# Reading a minibinder interface on a MarR family regulator

The binder covers a patch of a MarR family transcriptional regulator made of a strand, the loop that follows it and parts of two flanking helices. This surface mixes nonpolar side chains with charged ones, notably arginines.

Target sequence: MQQAQHPIHSNRTIKSQPVAKSPSRNPPITEHLAYLLAQANREINRQLEARLRDEGVPVEQWRILKVLSDGKGHSMGDLADEVLLNHPTLTKMIDRMVSDSLVYRVQDPDDRRKVLMYSSERGKALTQRLNALALSQEAHIAESYGDKATAELKRLLESLIDTAT

Starting binder, 79 residues: EEEEEEEEDEEEEEEEEEEEEEEERKYFLKDMKNMYKIFEAWLKRARESGGDDEEDEEGALNFFKEFIRIALQYLEAIQ

Predicted starting complex, target first:
């Protein structure tokens, strides 16, 4: 009478990896996509503000200067949309930037009720310095997360924005 | 030696100030030229449209105020 059974099979059940969690009907706020995006945005901007601190320029002022660096006049409405600020906040920032000799305002030749914002030459020179700091932040992100992961994240964000608009 | 070092430091400060004033002068001149080009386009448009006197006065005042603002900012920047 031969017991031919090898206990091999009793030990070789591969323990499955933890199953990826199915979406909960009521996930915590920290798992919502909108929350993750807001948190990531807040952290990236905090780091960028730290890099710009030596120039004494808020991130929002850099974005305004960056948009104006095309050398064209921008209306208040167009600029607000481009820098993602509401009009009252943008007005306060532009007033300060005019006072700091970074921006000037003139009437639109083609629409006499519109005012166009332009970067001054001092504003353009500052923009060049701020752009270098912003690029160093971009490089830091790529070093921390990897070039491929960073590029993929940007691509997915752009696709998300296109789908949502 | 101490006197020479102090004179050398003063010369470096004077050269640095002259370079900063020249740069401010270049910024000022470029800003004035750019703003004047926009003003010329605005004037041409006003002449072609037979403009509203109130809008013409308001526009001219806005350009004048910005010309003066830029000039005052320049004068403050160089002393």
């Amino acid at each position: 009478m031969q017991q031919a059974q090898h206990p091999i099979h009793s030990n070789r059940t591969i323990k499955s990896q933890p199953v990826a969690k199915s979406p909960s009907r009521n996930p915590p706020i920290t798992e919502h996509l909108a929350y993750l995006l807001a948190q990531a945005n807040r952290e990236i901007n905090r780091q960028l503000e730290a890099r710009l601190r030596d120039e004494g320029v808020p991130v929002e002022q850099w974005r305004i200067l960056k948009v104006l660096s095309d050398g064209k006049g921008h209306s208040m409405g167009d600029l607000a949309d481009e820098v993602l600020l509401n009009h009252p906040t943008l007005t306060k920032m532009i007033d300060r930037m005019v006072s700091d000799s970074l921006v000037y305002r003139v009437q639109d030749p083609d629409d006499r009720r519109k005012v166009l914002m332009y970067s001054s030459e001092r504003g353009k020179a500052l923009t060049q310095r701020l752009n270098a700091l912003a690029l160093s932040q971009e490089a830091h992100i790529a070093e921390s997360y990897g070039d491929k992961a960073t590029a993929e994240l940007k691509r997915l964000l752009e696709s998300l924005i296109d789908t949502a608009t | 030696e101490e006197e020479e070092e102090e004179e050398e430091d003063e010369e470096e400060e004077e050269e640095e100030e002259e370079e900063e004033e020249e740069e401010e002068r270049k910024y000022f001149l470029k800003d004035m030229k750019n703003m004047y080009k926009i003003f010329e386009a605005w004037l041409k448009r006003a002449r072609e449209s037979g403009g509203d006197d109130e809008e013409d006065e308001e526009g001219a005042l806005n350009f004048f105020k910005e010309f003066i603002r830029i000039a005052l900012q320049y004068l403050e920047a160089i002393q």

Two binder helices lie across target strand residues Y104 to Q107, reaching R112 on one side and E121 and R122 on the other. Every verdict on binding rests on a predicted score for the interface, and the structures too are computed rather than measured. Each candidate is built on the running best and compared with it.

## The second helix and its neighbours

What follows from E58K and R69K, two lysines in the binder's second helix?

Prediction: The modelled interaction gets weaker. E58 only grazes target Q107, and K58 finds no steady partner. K69, like the arginine, rests on target V98 and keeps a positive charge near R105. Binder Q73 loses its hydrogen bond to the V98 backbone, which may contribute.

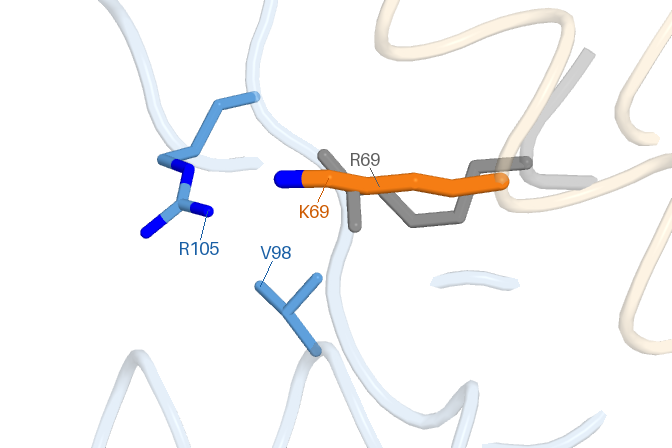
R69K beside target V98 and R105, with the old side chain gray, the new one orange and target residues blue. The close-ups each come from a single predicted structure, whose polar contacts are dashed; the text goes by what most predictions agree on, which may be fewer bonds.

How does the binder fare with F63L, E66Y and R69Y?

Prediction: It falls far behind. The original residues cover target V98 and the strand from Y104 to Q107. The candidate has no reliable pose, so its new contacts cannot be read.

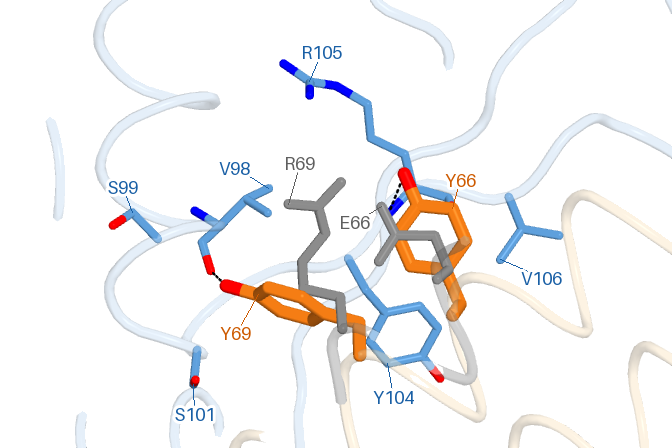
E66Y and R69Y near target V98, Y104 and R105.

What do D56T, E58W and E66Q do together?

Prediction: They are deleterious. Binder position 56 trades a salt bridge with target R112 for a hydrogen bond, W58 still only brushes Q107, and Q66 keeps Y104 but leaves R105. Removing acids near arginines plausibly costs attraction, although binder D53 picks up a salt bridge to R112.

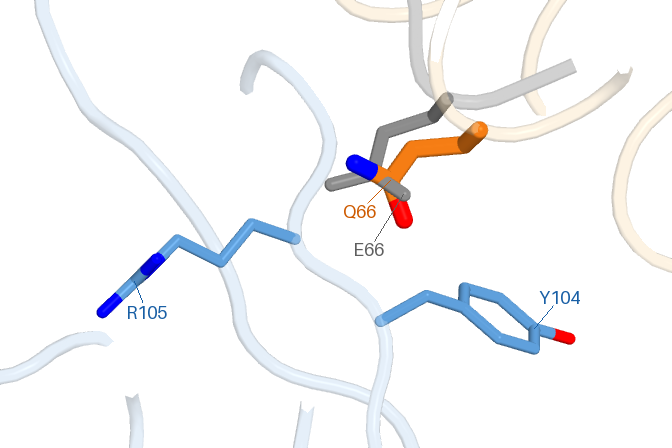
E66Q with target Y104 and R105.

What happens when W42L and Q73G shrink a side chain in each helix?

Prediction: The candidate comes out ahead and becomes the running best. W42 lies against target Q107, P109 and R112, while Q73 hydrogen-bonds to S101 and the V98 backbone; their successors hardly reach the target. The pose shifts, however, and binder K30 gains a salt bridge to target E121. Smaller side chains may let the helices settle differently, though neither replacement can be credited alone.

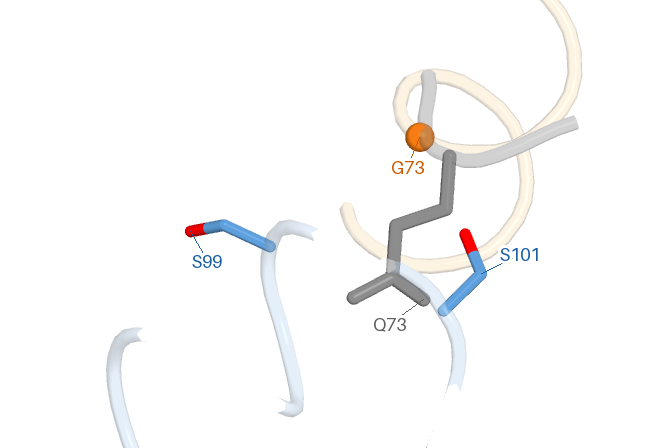
Q73G near target S99 and S101, with the old binder laid onto the new pose.

From there, what is the effect of E66L with G73A?

Prediction: The pair is expected to destabilize the complex severely, and no dependable pose emerges. Binder E66 now lies against target V98, Y104 and R105, forming a salt bridge with R105 and a hydrogen bond to its backbone. A leucine side chain can make neither bond, and alanine adds bulk where G73 skims the target.

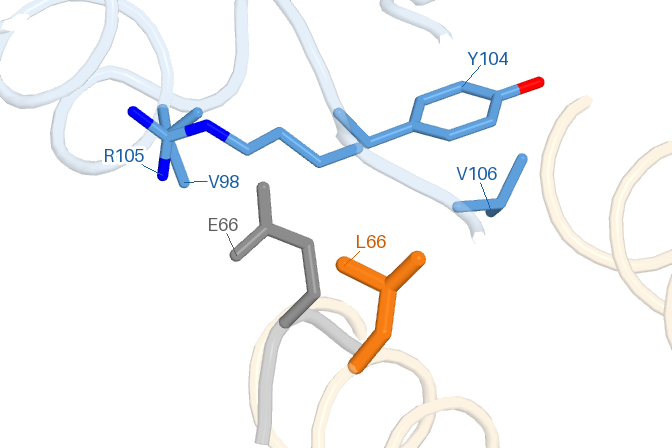
E66L among target V98, Y104, R105 and V106.

## The first helix, the loop and the strand contacts

What comes of E4I, E5A and E24L, which remove three acids from the first helix?

Prediction: They stabilize the modelled complex, and all three are carried forward. Positions 4 and 5 have no steady target contact before or after. At 24, a salt bridge with target R122 gives way to leucine packing. Arginine's long nonpolar stem can suit such a partner, but the distant replacements might also contribute.

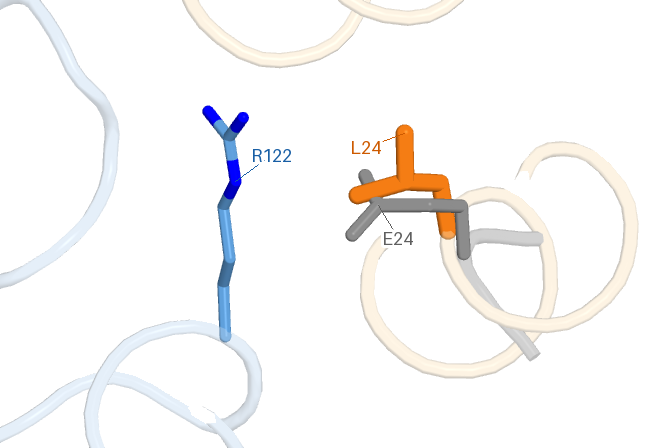
E24L beside target R122.

Where do I38H and E66D leave the design?

Prediction: They leave it behind the running best. H38 adds target Y104 and Y118 to isoleucine's contact with V106. The shorter D66 keeps both bonds to R105 but loses Y104, and binder N34 loses its hydrogen bond to that tyrosine. Touching more residues at 38 apparently does not compensate.

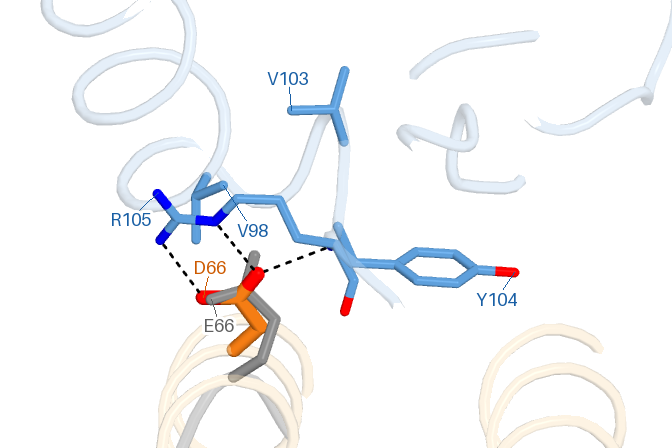
E66D with target V98, Y104 and R105.

How about E6G in the first helix and D52S in the loop?

Prediction: The pair is neutral, and the running best stays. Position 6 has no steady contact either way. S52 gains a hydrogen bond to target R112 that D52 lacks, perhaps worth little because binder acids already engage that arginine.

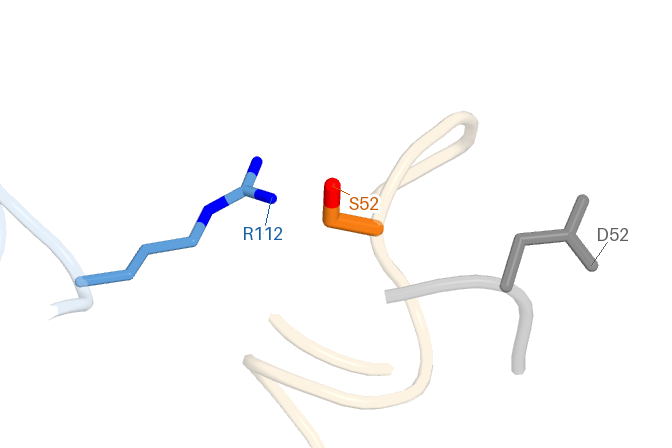
D52S near target R112, with the old binder laid onto the new pose.

What if E66L is paired with A46M?

Prediction: The candidate is inferior by the score. Neither residue at 46 holds a target contact. L66 lies against target Y104 and V106 but gives up the bonds to R105, and in the shifted pose binder N34 and M35 lose Y104. The drop is milder than with G73A, so the accompanying replacement seems to matter too.

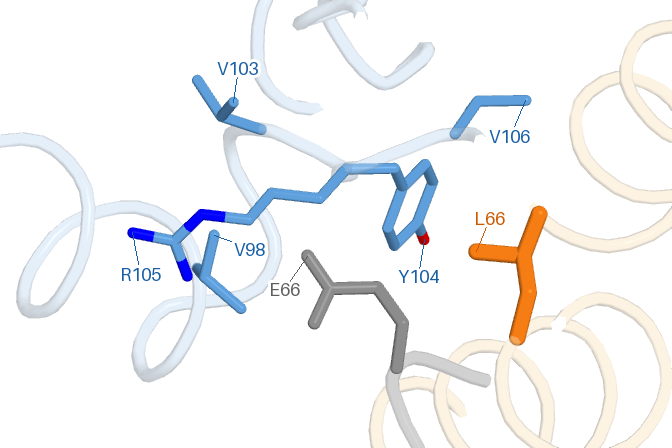
E66L with target Y104, R105 and V106.

How do Y27N, D31K and E66Y affect the complex?

Prediction: They are strongly deleterious, leaving no trustworthy pose. Binder Y27 covers target E121, R122 and A125, while D31 hydrogen-bonds to the E121 backbone despite their like charges. Lysine could relieve that repulsion, but the candidate also removes an aromatic ring at 27 and the acid facing R105.

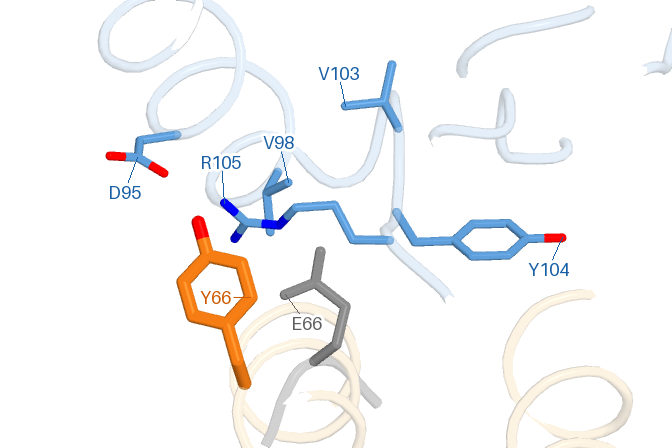
E66Y near target Y104 and R105, with the candidate laid onto the earlier design's pose.

And K30E, M35Y and F63V?

Prediction: The modelled interaction gets much weaker, and the binder cannot be placed with confidence. K30E turns the salt bridge partner of target E121 into a like charge. The others enlarge the side chain on target Y104 and shrink the one on V106, so any of the three could be responsible.

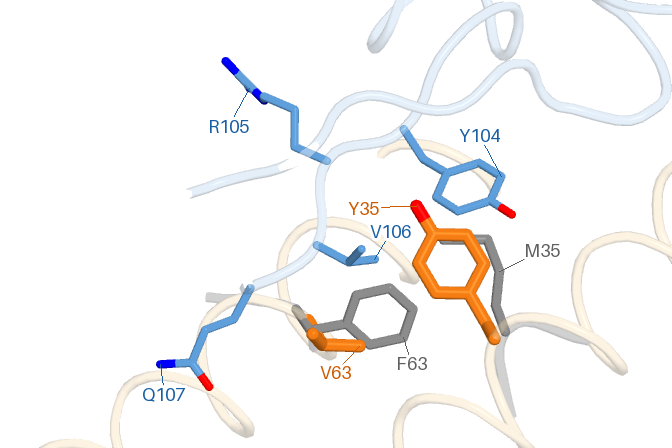
M35Y and F63V along target Y104 to Q107.

## The edges of the patch

What results from E55N and G73Y, at opposite ends of the second helix?

Prediction: The candidate lands far behind. N55 keeps the backbone hydrogen bond to target Q107 but loses glutamate's packing on R112. Y73 reaches S101 and R122, hydrogen-bonding to the latter, while binder L24 loses R122 and N34 loses its bond to Y104. The large ring may disturb a fit that glycine allows.

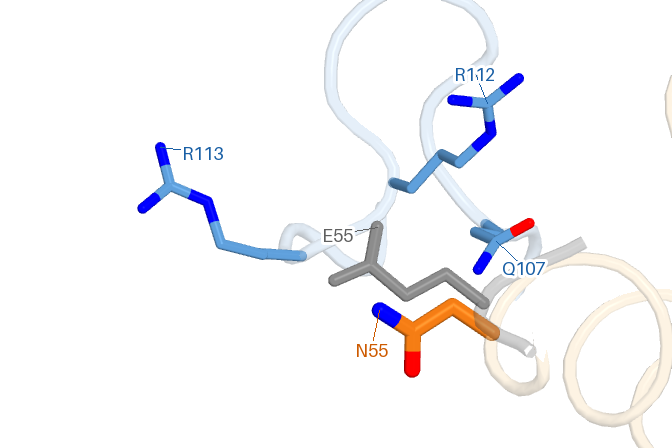
E55N near target Q107, R112 and R113.

What do N34V, R45A and F63Y bring?

Prediction: They sharply destabilize the modelled complex. The V34 side chain cannot make asparagine's hydrogen bond to target Y104. A45 gives up arginine's packing on P109, although it also removes a like charge near R112. Y63 still rests on V106, so the losses at 34 and 45 are the more visible suspects.

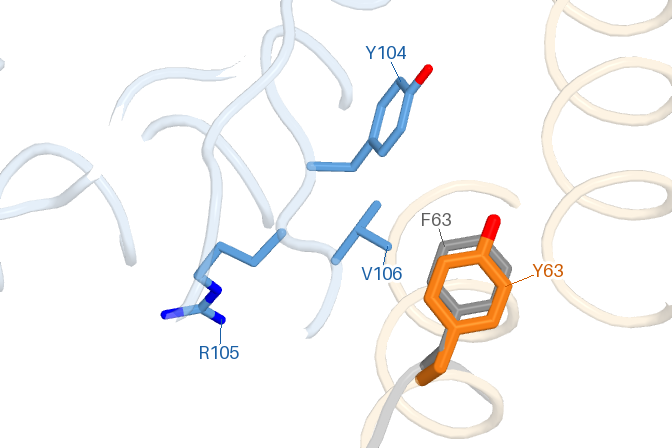
F63Y with target Y104, R105 and V106.

## The helix faces over Y104 and V106

How is the interaction changed by K30P and F63E?

Prediction: It becomes far weaker, with no credible pose. Proline removes the charge that pairs with target E121 and tends to break helices. Glutamate puts a charge where phenylalanine covers the nonpolar V106. Either could be costly.

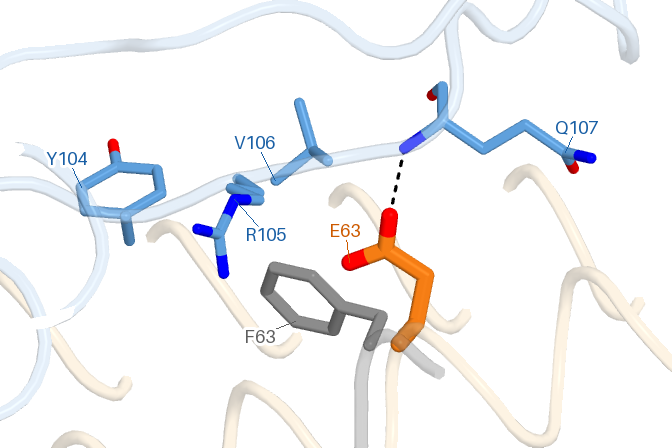
F63E near target Y104 to Q107.

What is the outcome of M35V, D56L and E66D?

Prediction: The candidate is markedly inferior by the score. V35 and D66 both lose target Y104, as does the hydrogen bond from binder N34. L56 still lies against R112 but cannot form aspartate's salt bridge. D66 keeps its salt bridge to R105, suggesting that this pairing alone cannot sustain the interface.

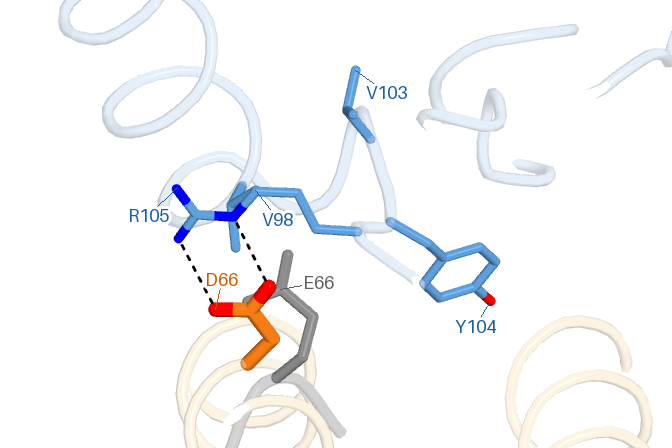
E66D beside target V98, Y104 and R105.

What about N34M with F63D?

Prediction: The pair is highly deleterious. Methionine scarcely meets target Y104, where asparagine makes a hydrogen bond. D63 stays against V106 and gains a hydrogen bond to the Q107 backbone, but a small charged group is probably a poor cover for valine.

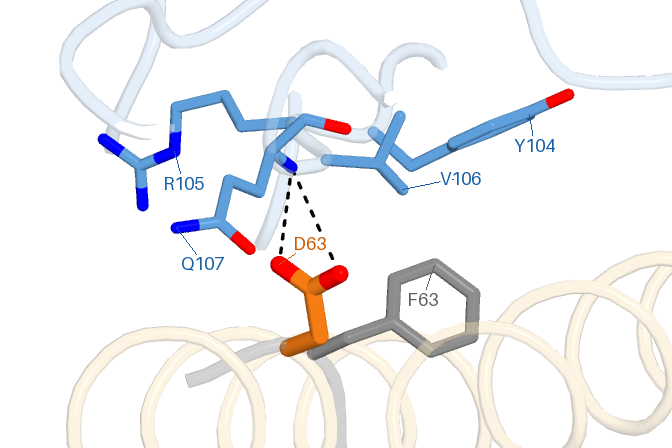
F63D with target V106 and Q107.

How do the neighbouring replacements N34V and M35I fare?

Prediction: They come out far behind. I35 rests on target Y104 as methionine does, but V34 loses the hydrogen bond, and binder E66 slips off V98 and Y104. Every candidate that replaces N34 drops steeply, which points to that bond without isolating it.

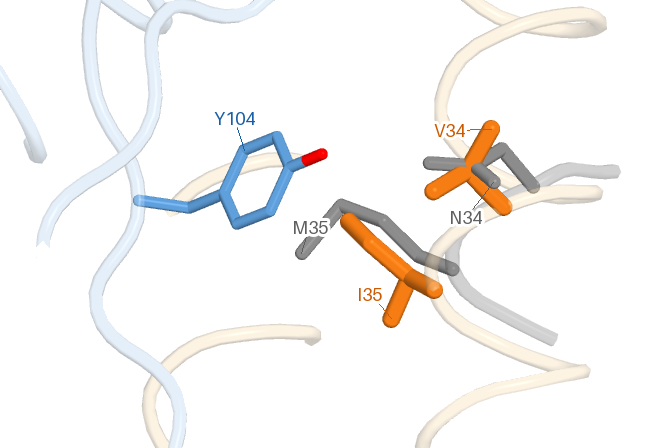
M35I and N34V beside target Y104.

## What the target asks of a binder

The best design carries E4I, E5A, E24L, W42L and Q73G. It is predicted to bind far better than the start, with a confidently modelled interface.

Final sequence: EEEIAEEEDEEEEEEEEEEEEEELRKYFLKDMKNMYKIFEALLKRARESGGDDEEDEEGALNFFKEFIRIALGYLEAIQ

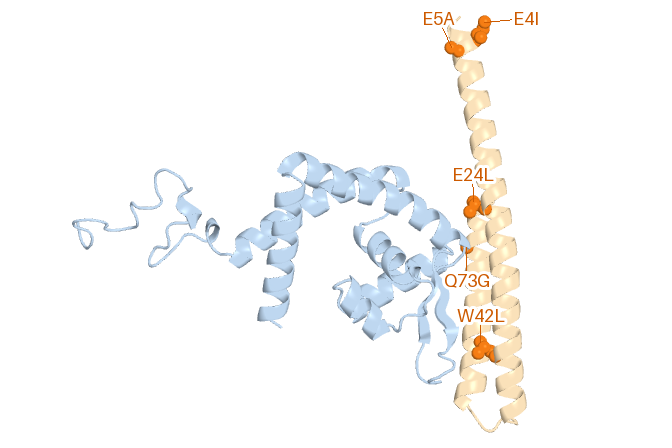
The final complex, with the target pale blue, the binder pale orange and side chains that differ from the start as orange spheres.

The predictions favor a well-fitted centre on the target's strand: binder N34 hydrogen-bonding to Y104, M35 and I70 packed against that ring, and nonpolar I38 and F63 over V106. At binder position 66 they favor glutamate, long enough to touch Y104 while pairing with R105.

Around this centre, they favor lysine at binder position 30 for target E121, acids at 53, 55 and 56 near R112, and L24, Y27 and Y74 against R122. Leucine at 42 and glycine at 73 go with the better-scoring pose.

The predictions argue against charge at 63, nonpolar residues at 34, bulk at 73 and replacing E66. Because the replacements always come in groups, each preference is an inference, and the binding itself remains untested.